User: The target is WcvA from Gammaproteobacteria, possibly a single domain of it: MKYLVTGVAGFIGSQVVARLCALGHQVIGIDNLNDYYDVNLKLARLDEINPLTTFQFIEMEVLLHYLKSNNLIKLYT

The starting nanobody is: EVQLVESGGGLVQAGGSLRLSCVASGITLSSYSPAWYRQPPGNERDWVATINKGFALYADSVKGRFTVSRDNAKNTLYLQMNSLEPEDTATYYCWDWRARIWGQGTLVTVSS

Folding the sequences together gives this model.
């Protein structure tokens, strides 16, 4: 099964990723690393889950650029 | 100390090709979705391409012409640029979300 999980660098989100990967599911995780809060804590949590072979991380700004560049969403200021 | 060093830029005629390199030290690029960005003269830095463990994503303007890749043994990210156009003129930067720093960039100038 494939899952898309937001907030994966958060306290709850990182635990969800670990559980889903332990059950053999594939997980694509999204989080924002450009905000002003807790970036070092987010990176520490990502360091724990990123080695999981069924987990892939996409930073939210990159995802939004991709969606806009391919005309899949419209971004407002 | 964490460093990202871009190279391989230069002057090329339209229709030509260049291969850019980004060598990382102090971090492992394969850990997070490393990316290429570019800053055209007088404009903002734009996303170009990202490579993940299982896939690559491209901005629509470069799809089919640019290929992002990496060599884990050399801790190096590559951008192969084919069919270059004058609008590809920019300073190219690599970015890693773990490192969160920019290198000095490498200038690409595409002349007609």
């Amino acid at each position: 099964m494939k899952y898309l999980v937001t907030g994966v660098a958060g306290f709850i989100g990182s635990q969800v990723v670990a559980r889903l990967c332990a059950l053999g599911h594939q997980v694509i995780g999204i989080d924002n690393l450009n905000d002003y809060y807790d970036v070092n804590l987010k990176l520490a949590r990502l360091d724990e889950i990123n080695p999981l072979t069924t987990f892939q991380f996409i930073e939210m700004e990159v995802l939004l650029h991709y969606l806009k560049s391919n005309n899949l969403i419209k971004l407002y200021t | 100390e964490v460093q990202l060093v871009e190279s391989g830029g230069g002057l090329v005629q339209a229709g030509g090709s260049l291969r850019l390199s980004c060598v990382a030290s102090g971090i492992t690029l394969s850990s997070y979705s490393p990316a290429w960005y570019r800053q055209p003269p007088g404009n903002e830095r734009d996303w170009v391409a990202t490579i993940n463990k299982g896939f690559a994503l491209y901005a629509d303007s470069v799809k089919g012409r640019f290929t992002v890749s990496r060599d884990n043994a050399k801790n190096t990210l590559y951008l192969q640029m084919n069919s270059l156009e004058p609008e590809d003129t920019a300073t190219y930067y690599c970015w890693d979300w773990r490192a969160r720093i920019w290198g000095q960039g490498t200038l690409v100038t595409v002349s007609s």

Where does it sit?

Reply: It covers a partly helical surface and a neighboring strand. On the target, Leu33, Leu43, Leu46 and Phe57 offer hydrophobic surface beside the acidic Asp47. The binder's CDR2 lies along target Gln56 to Ile58, while its framework reaches target His65, Tyr66, Ser69 and Asn70. Numbering is sequential along each chain, not an antibody scheme. All structures here are computed models, and every binding outcome is a prediction drawn from them.

User: With that as the template, what comes of Thr50 to Leu, Phe55 to His and Trp97 to Arg?

Reply: The variant is a poorer predicted binder. In the template, Thr50 rests on target Val62, Phe55 on target Gln56 and Ile58, and Trp97 across a patch including target Leu33, Glu59 and Val62. The variant cannot be placed reliably, so its contacts are unknown and no single substitution takes the blame.

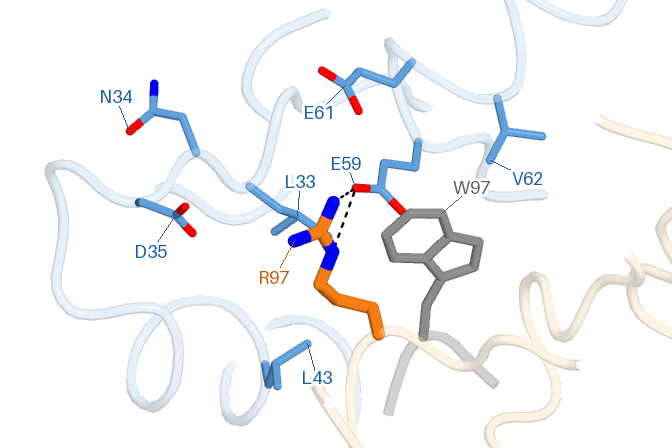
Binder Trp97 (gray) to Arg (orange), with target residues including Leu33, Glu59 and Val62 in blue. Only one of the repeated predictions is pictured each time, with dashes for its possible hydrogen bonds; the description keeps to bonds found in a majority of the models.

User: What about Tyr32 to Val?

Reply: Predicted binding is about unchanged. Tyr32 lies against target Leu46 and Phe57 and hydrogen-bonds to Asp47, whereas valine only grazes target Asn50. Binder Trp97 shifts onto target Leu43, Leu46 and Asn50, which may compensate. The template keeps tyrosine.

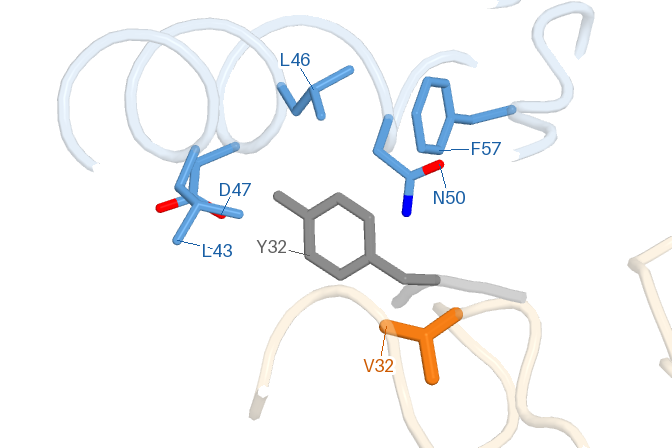
Binder Tyr32 to Val, near target Leu46, Asp47, Asn50 and Phe57.

User: And Tyr32 to Gly with Leu57 to Ala?

Reply: That makes a poorer predicted binder. It removes the ring at 32 and shortens the leucine that meets target Tyr66. Lost hydrophobic surface is a plausible cause, but there is no dependable model of the new contacts.

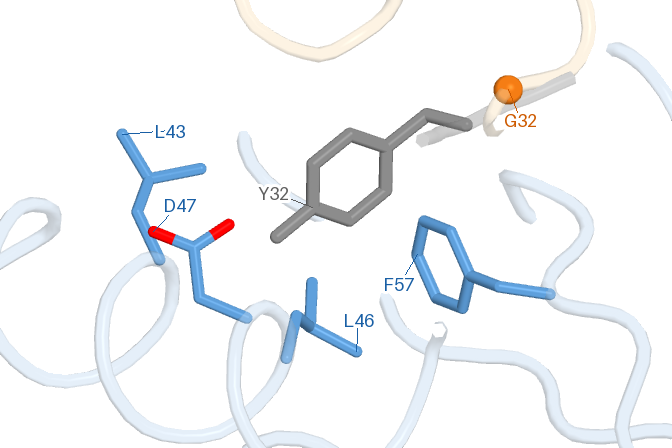
Binder Tyr32 to Gly, near target Leu43, Leu46, Asp47 and Phe57.

User: Tyr32 to Phe with Arg98 to Asn?

Reply: It is a comparable predicted binder, and neither substitution is kept. Phe32 holds on to target Leu46 and Phe57 and adds Leu43, but loses the hydrogen bonds to Asp47. Neutral Asn98 gives up the salt bridge to that same aspartate. New contacts elsewhere, such as binder Leu57 against target Ile58, may offset this.

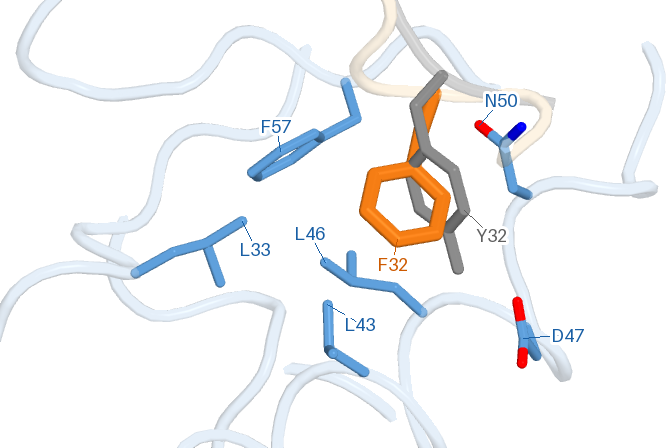
Binder Tyr32 to Phe, beside target Leu43, Leu46, Asp47 and Phe57.

User: How about Ser31 to Arg, Tyr32 to Asn and Phe55 to Trp?

Reply: Predicted binding stays about level, so the template stands. Ser31 skims target Asn50, and arginine finds no lasting partner. Asn32 trades target Leu46 and Asp47 for hydrogen bonds to Asn50 and the Phe57 backbone. Trp55 preserves the old packing and adds a hydrogen bond to target Gln56.

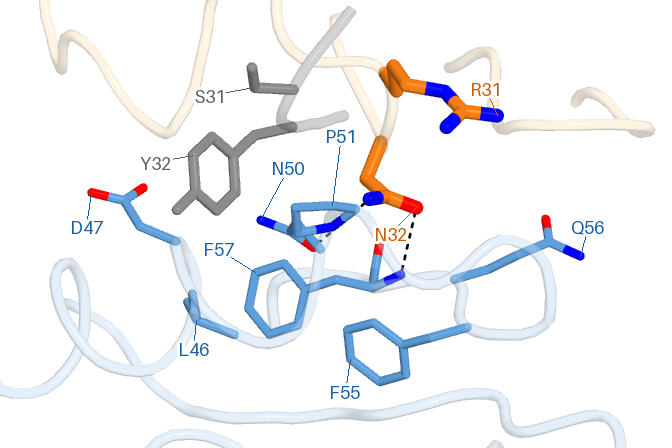
Binder Tyr32 to Asn and Ser31 to Arg, near target Asn50, Gln56 and Phe57.

User: Asn52 to Leu alone?

Reply: This is neither a better nor a poorer predicted binder, and it is not adopted. A hydrogen bond to the target's Phe57 backbone gives way to packing against Gln56 and Ile58, apparently an even trade.

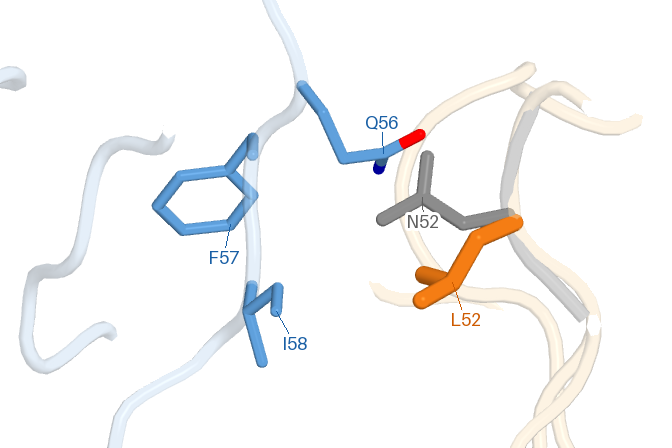
Binder Asn52 to Leu, beside target Gln56, Phe57 and Ile58.

User: What does Trp97 to Val do?

Reply: It gives a better predicted binder, which becomes the template. Tryptophan spreads over target Leu33, Asn34, Glu59, Glu61 and Val62, while valine touches Leu33 and Leu43. A compact hydrophobic group may suit those leucines better than a bulky ring lying partly against polar residues, even though binder Arg98 and Arg100 lose some packing.

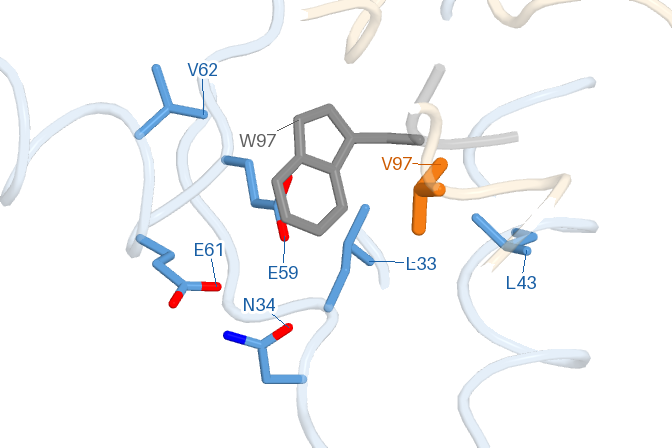
Binder Trp97 to Val, among target Leu33, Leu43, Glu59 and Glu61.

User: On that template, Asn52 to Met with Phe55 to Leu?

Reply: The pair yields a better predicted binder, and both are carried forward. Met52 loses the hydrogen bond to target Phe57 and only brushes the strand. Leu55 keeps target Gln56 but not Ile58. The backbone of binder Lys53 gains a hydrogen bond to target Gln56, but it does so with Asn52 to Leu too, so the contacts do not readily explain the gain.

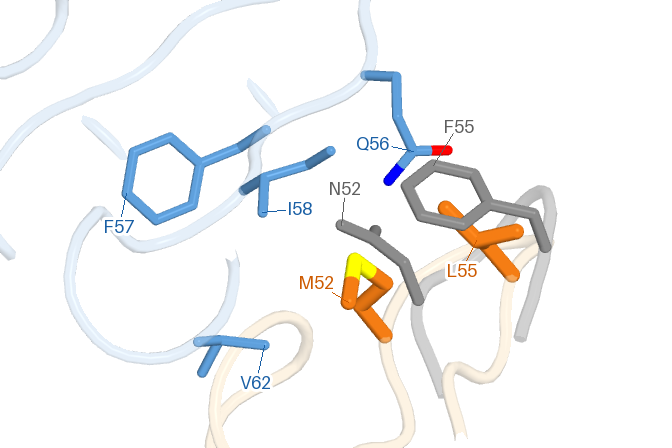
Binder Asn52 to Met and Phe55 to Leu, near target Gln56, Phe57, Ile58 and Val62.

User: Thr50 to Leu by itself?

Reply: The result is a far poorer predicted binder. Either side chain meets target Val62, but binder Asp60 loses its backbone hydrogen bond to target Ser69 while other bonds form. The larger leucine may shift how the nanobody sits, though the contacts hardly account for so large a drop.

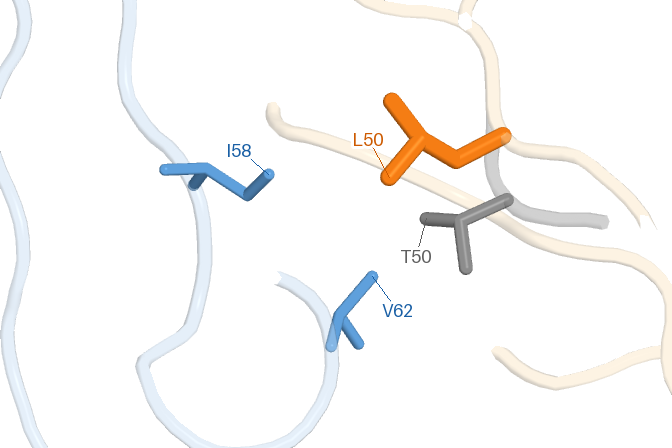
Binder Thr50 to Leu, beside target Ile58 and Val62.

User: Tyr32 to Ile with Gly54 to Gln?

Reply: This variant is a poorer predicted binder. Tyr32 here contacts target Leu33, Leu43, Leu46 and Phe57 and hydrogen-bonds to Asp47, whereas isoleucine scarcely reaches that patch. Gln54 engages target Gln56, which glycine does not, but this seems insufficient to compensate.

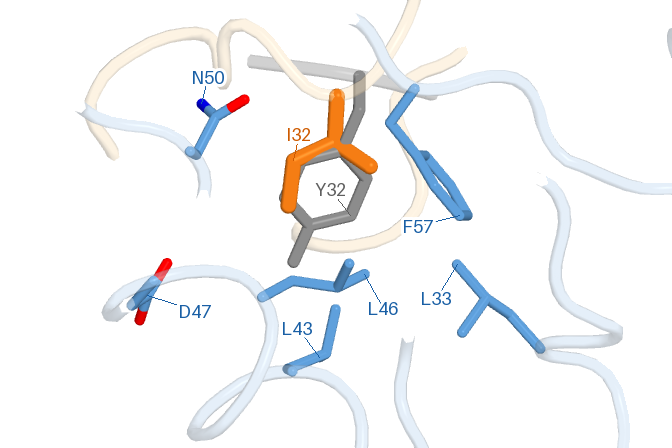
Binder Tyr32 to Ile, near target Leu43, Leu46, Asp47 and Phe57.

User: Ser33 to Tyr with Gly54 to Asn?

Reply: Together they make a much poorer predicted binder. Ser33 lightly touches target Glu59, while Tyr33 hydrogen-bonds to target Asn50 and leans on Phe57. Binder Tyr32 loses that phenylalanine, suggesting that the adjacent rings compete. Asn54 adds only a glancing contact with target Gln56.

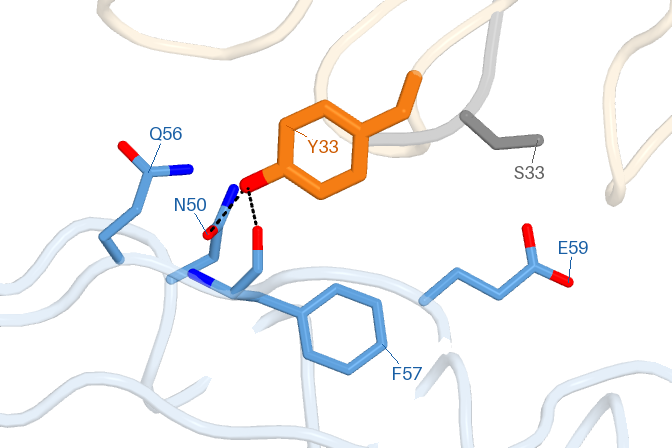
Binder Ser33 to Tyr, near target Asn50, Gln56, Phe57 and Glu59.

User: What of Tyr32 to His, Thr50 to Ala and Val97 to Ile?

Reply: It is a far poorer predicted binder. His32 still hydrogen-bonds to target Asp47 but packs only against Leu46. Ala50 hardly reaches target Val62, and Ile97 keeps target Leu33 without Leu43. Packing thins at all three positions, so any of them could contribute.

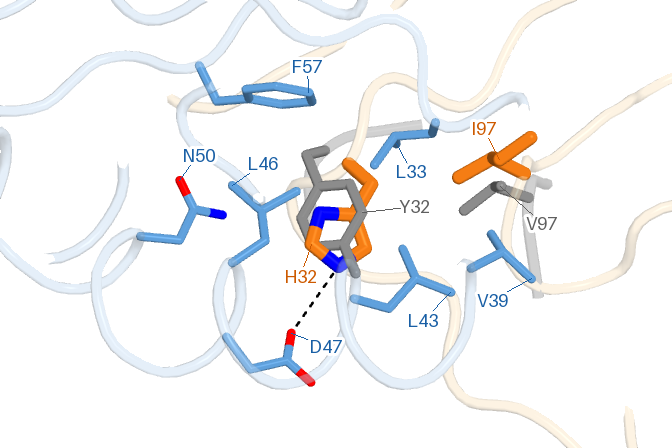
Binder Tyr32 to His and Val97 to Ile, near target Leu33, Leu43, Leu46 and Asp47.

User: Ala59 to Gln?

Reply: Predicted binding is much the same, and alanine stays. It grazes target Ser69, and glutamine merely extends that faint contact to Asn70.

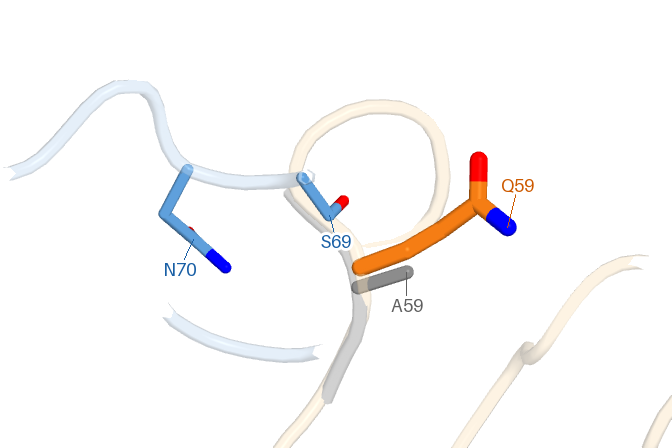
Binder Ala59 to Gln, beside target Ser69 and Asn70.

User: Tyr32 to Ile, Pro34 to Thr and Gly54 to Gln?

Reply: This is a far better predicted binder, and it becomes the template. Ile32 lacks tyrosine's hydrogen bond to target Asp47 but settles against Leu43, Leu46 and Phe57. Binder Ser31, Ser33 and Trp47 gain contacts with target Asn50, Glu59 and Val62, respectively. Binder positions 34 and 54 have no steady contact before or after.

Without Pro34 to Thr, the other two substitutions give a poorer predicted binder from the same template, so threonine makes the difference in this combination. Replacing the rigid proline may let CDR1 adopt a shape that seats the isoleucine.

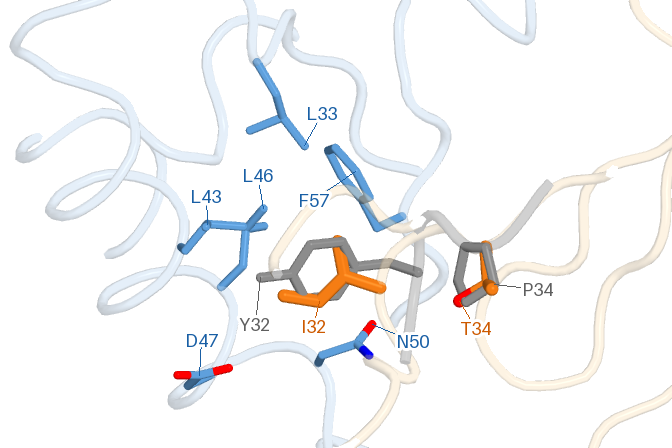
Binder Tyr32 to Ile and Pro34 to Thr, with target Leu43, Leu46, Asn50 and Phe57.

User: Thr50 to Lys, Leu55 to Ala and Arg100 to Trp?

Reply: A much poorer predicted binder results. In the template, Thr50 meets target Val62, Leu55 covers target Gln56 and Ile58, and Arg100 lies on target Val39 and hydrogen-bonds to the Leu33 backbone. A charge beside the nonpolar valine could be costly, but the variant's placement is too uncertain to tell.

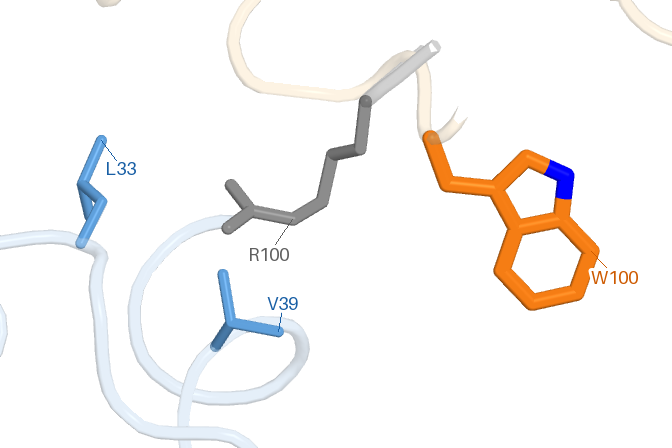
Binder Arg100 to Trp, laid onto the template's pose near target Leu33 and Val39.

User: Lys53 to Asp, Leu55 to Asn and Arg98 to His?

Reply: That is a far poorer predicted binder. Lys53 donates hydrogen bonds to the backbone of target Asn50, Leu52 and Phe55, which aspartate cannot replace. His98 retains target Leu43 but loses the Asp47 salt bridge, and Asn55 swaps packing for a hydrogen bond to target Gln56. Since the earlier Asn98 variant tolerates losing that bridge, the lysine is a reasonable suspect, though no variant isolates it.

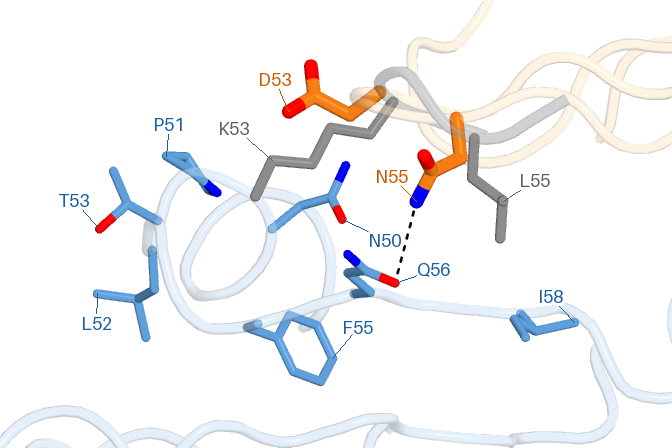
Binder Lys53 to Asp and Leu55 to Asn, near target Asn50, Leu52, Phe55 and Gln56.

User: Which design is best overall?

Reply: It carries Tyr32 to Ile, Pro34 to Thr, Asn52 to Met, Gly54 to Gln, Phe55 to Leu and Trp97 to Val. It is a far better predicted binder than the start, with a confidently modeled interface.

Its sequence is: EVQLVESGGGLVQAGGSLRLSCVASGITLSSISTAWYRQPPGNERDWVATIMKQLALYADSVKGRFTVSRDNAKNTLYLQMNSLEPEDTATYYCWDVRARIWGQGTLVTVSS

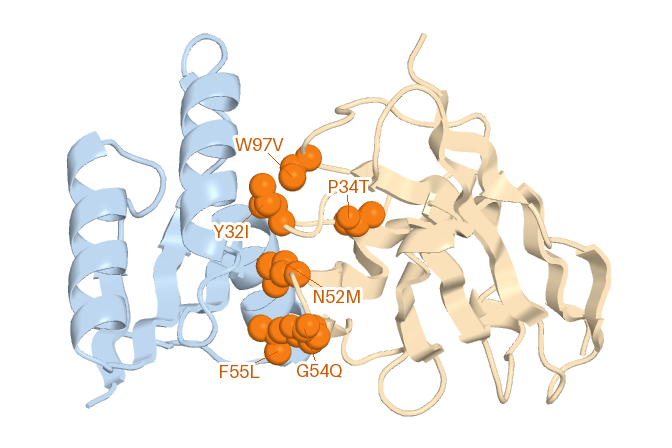
The final complex, with the target pale blue, the binder pale orange and the substituted side chains as orange spheres.

User: What does this target want from a binder?

Reply: The predictions favor modestly sized hydrophobic side chains on the target's Leu33, Leu43, Leu46 and Phe57 surface: valine at binder position 97, and isoleucine at 32 when Thr34 accompanies it. Along the target strand they favor binder Met52 and Leu55 as a pair, with Lys53 donating hydrogen bonds to the target backbone. The best design also keeps binder Thr50 on target Val62, binder Trp47 and Leu57 on target Tyr66, and binder Arg98 and Arg100 at target Asp47 and Val39.

They disfavor leucine at binder position 50, and every variant replacing that threonine fares worse. With less certainty, because the substitutions come in groups, they argue against glycine at 32, a large ring at 33 and a negative charge at 53.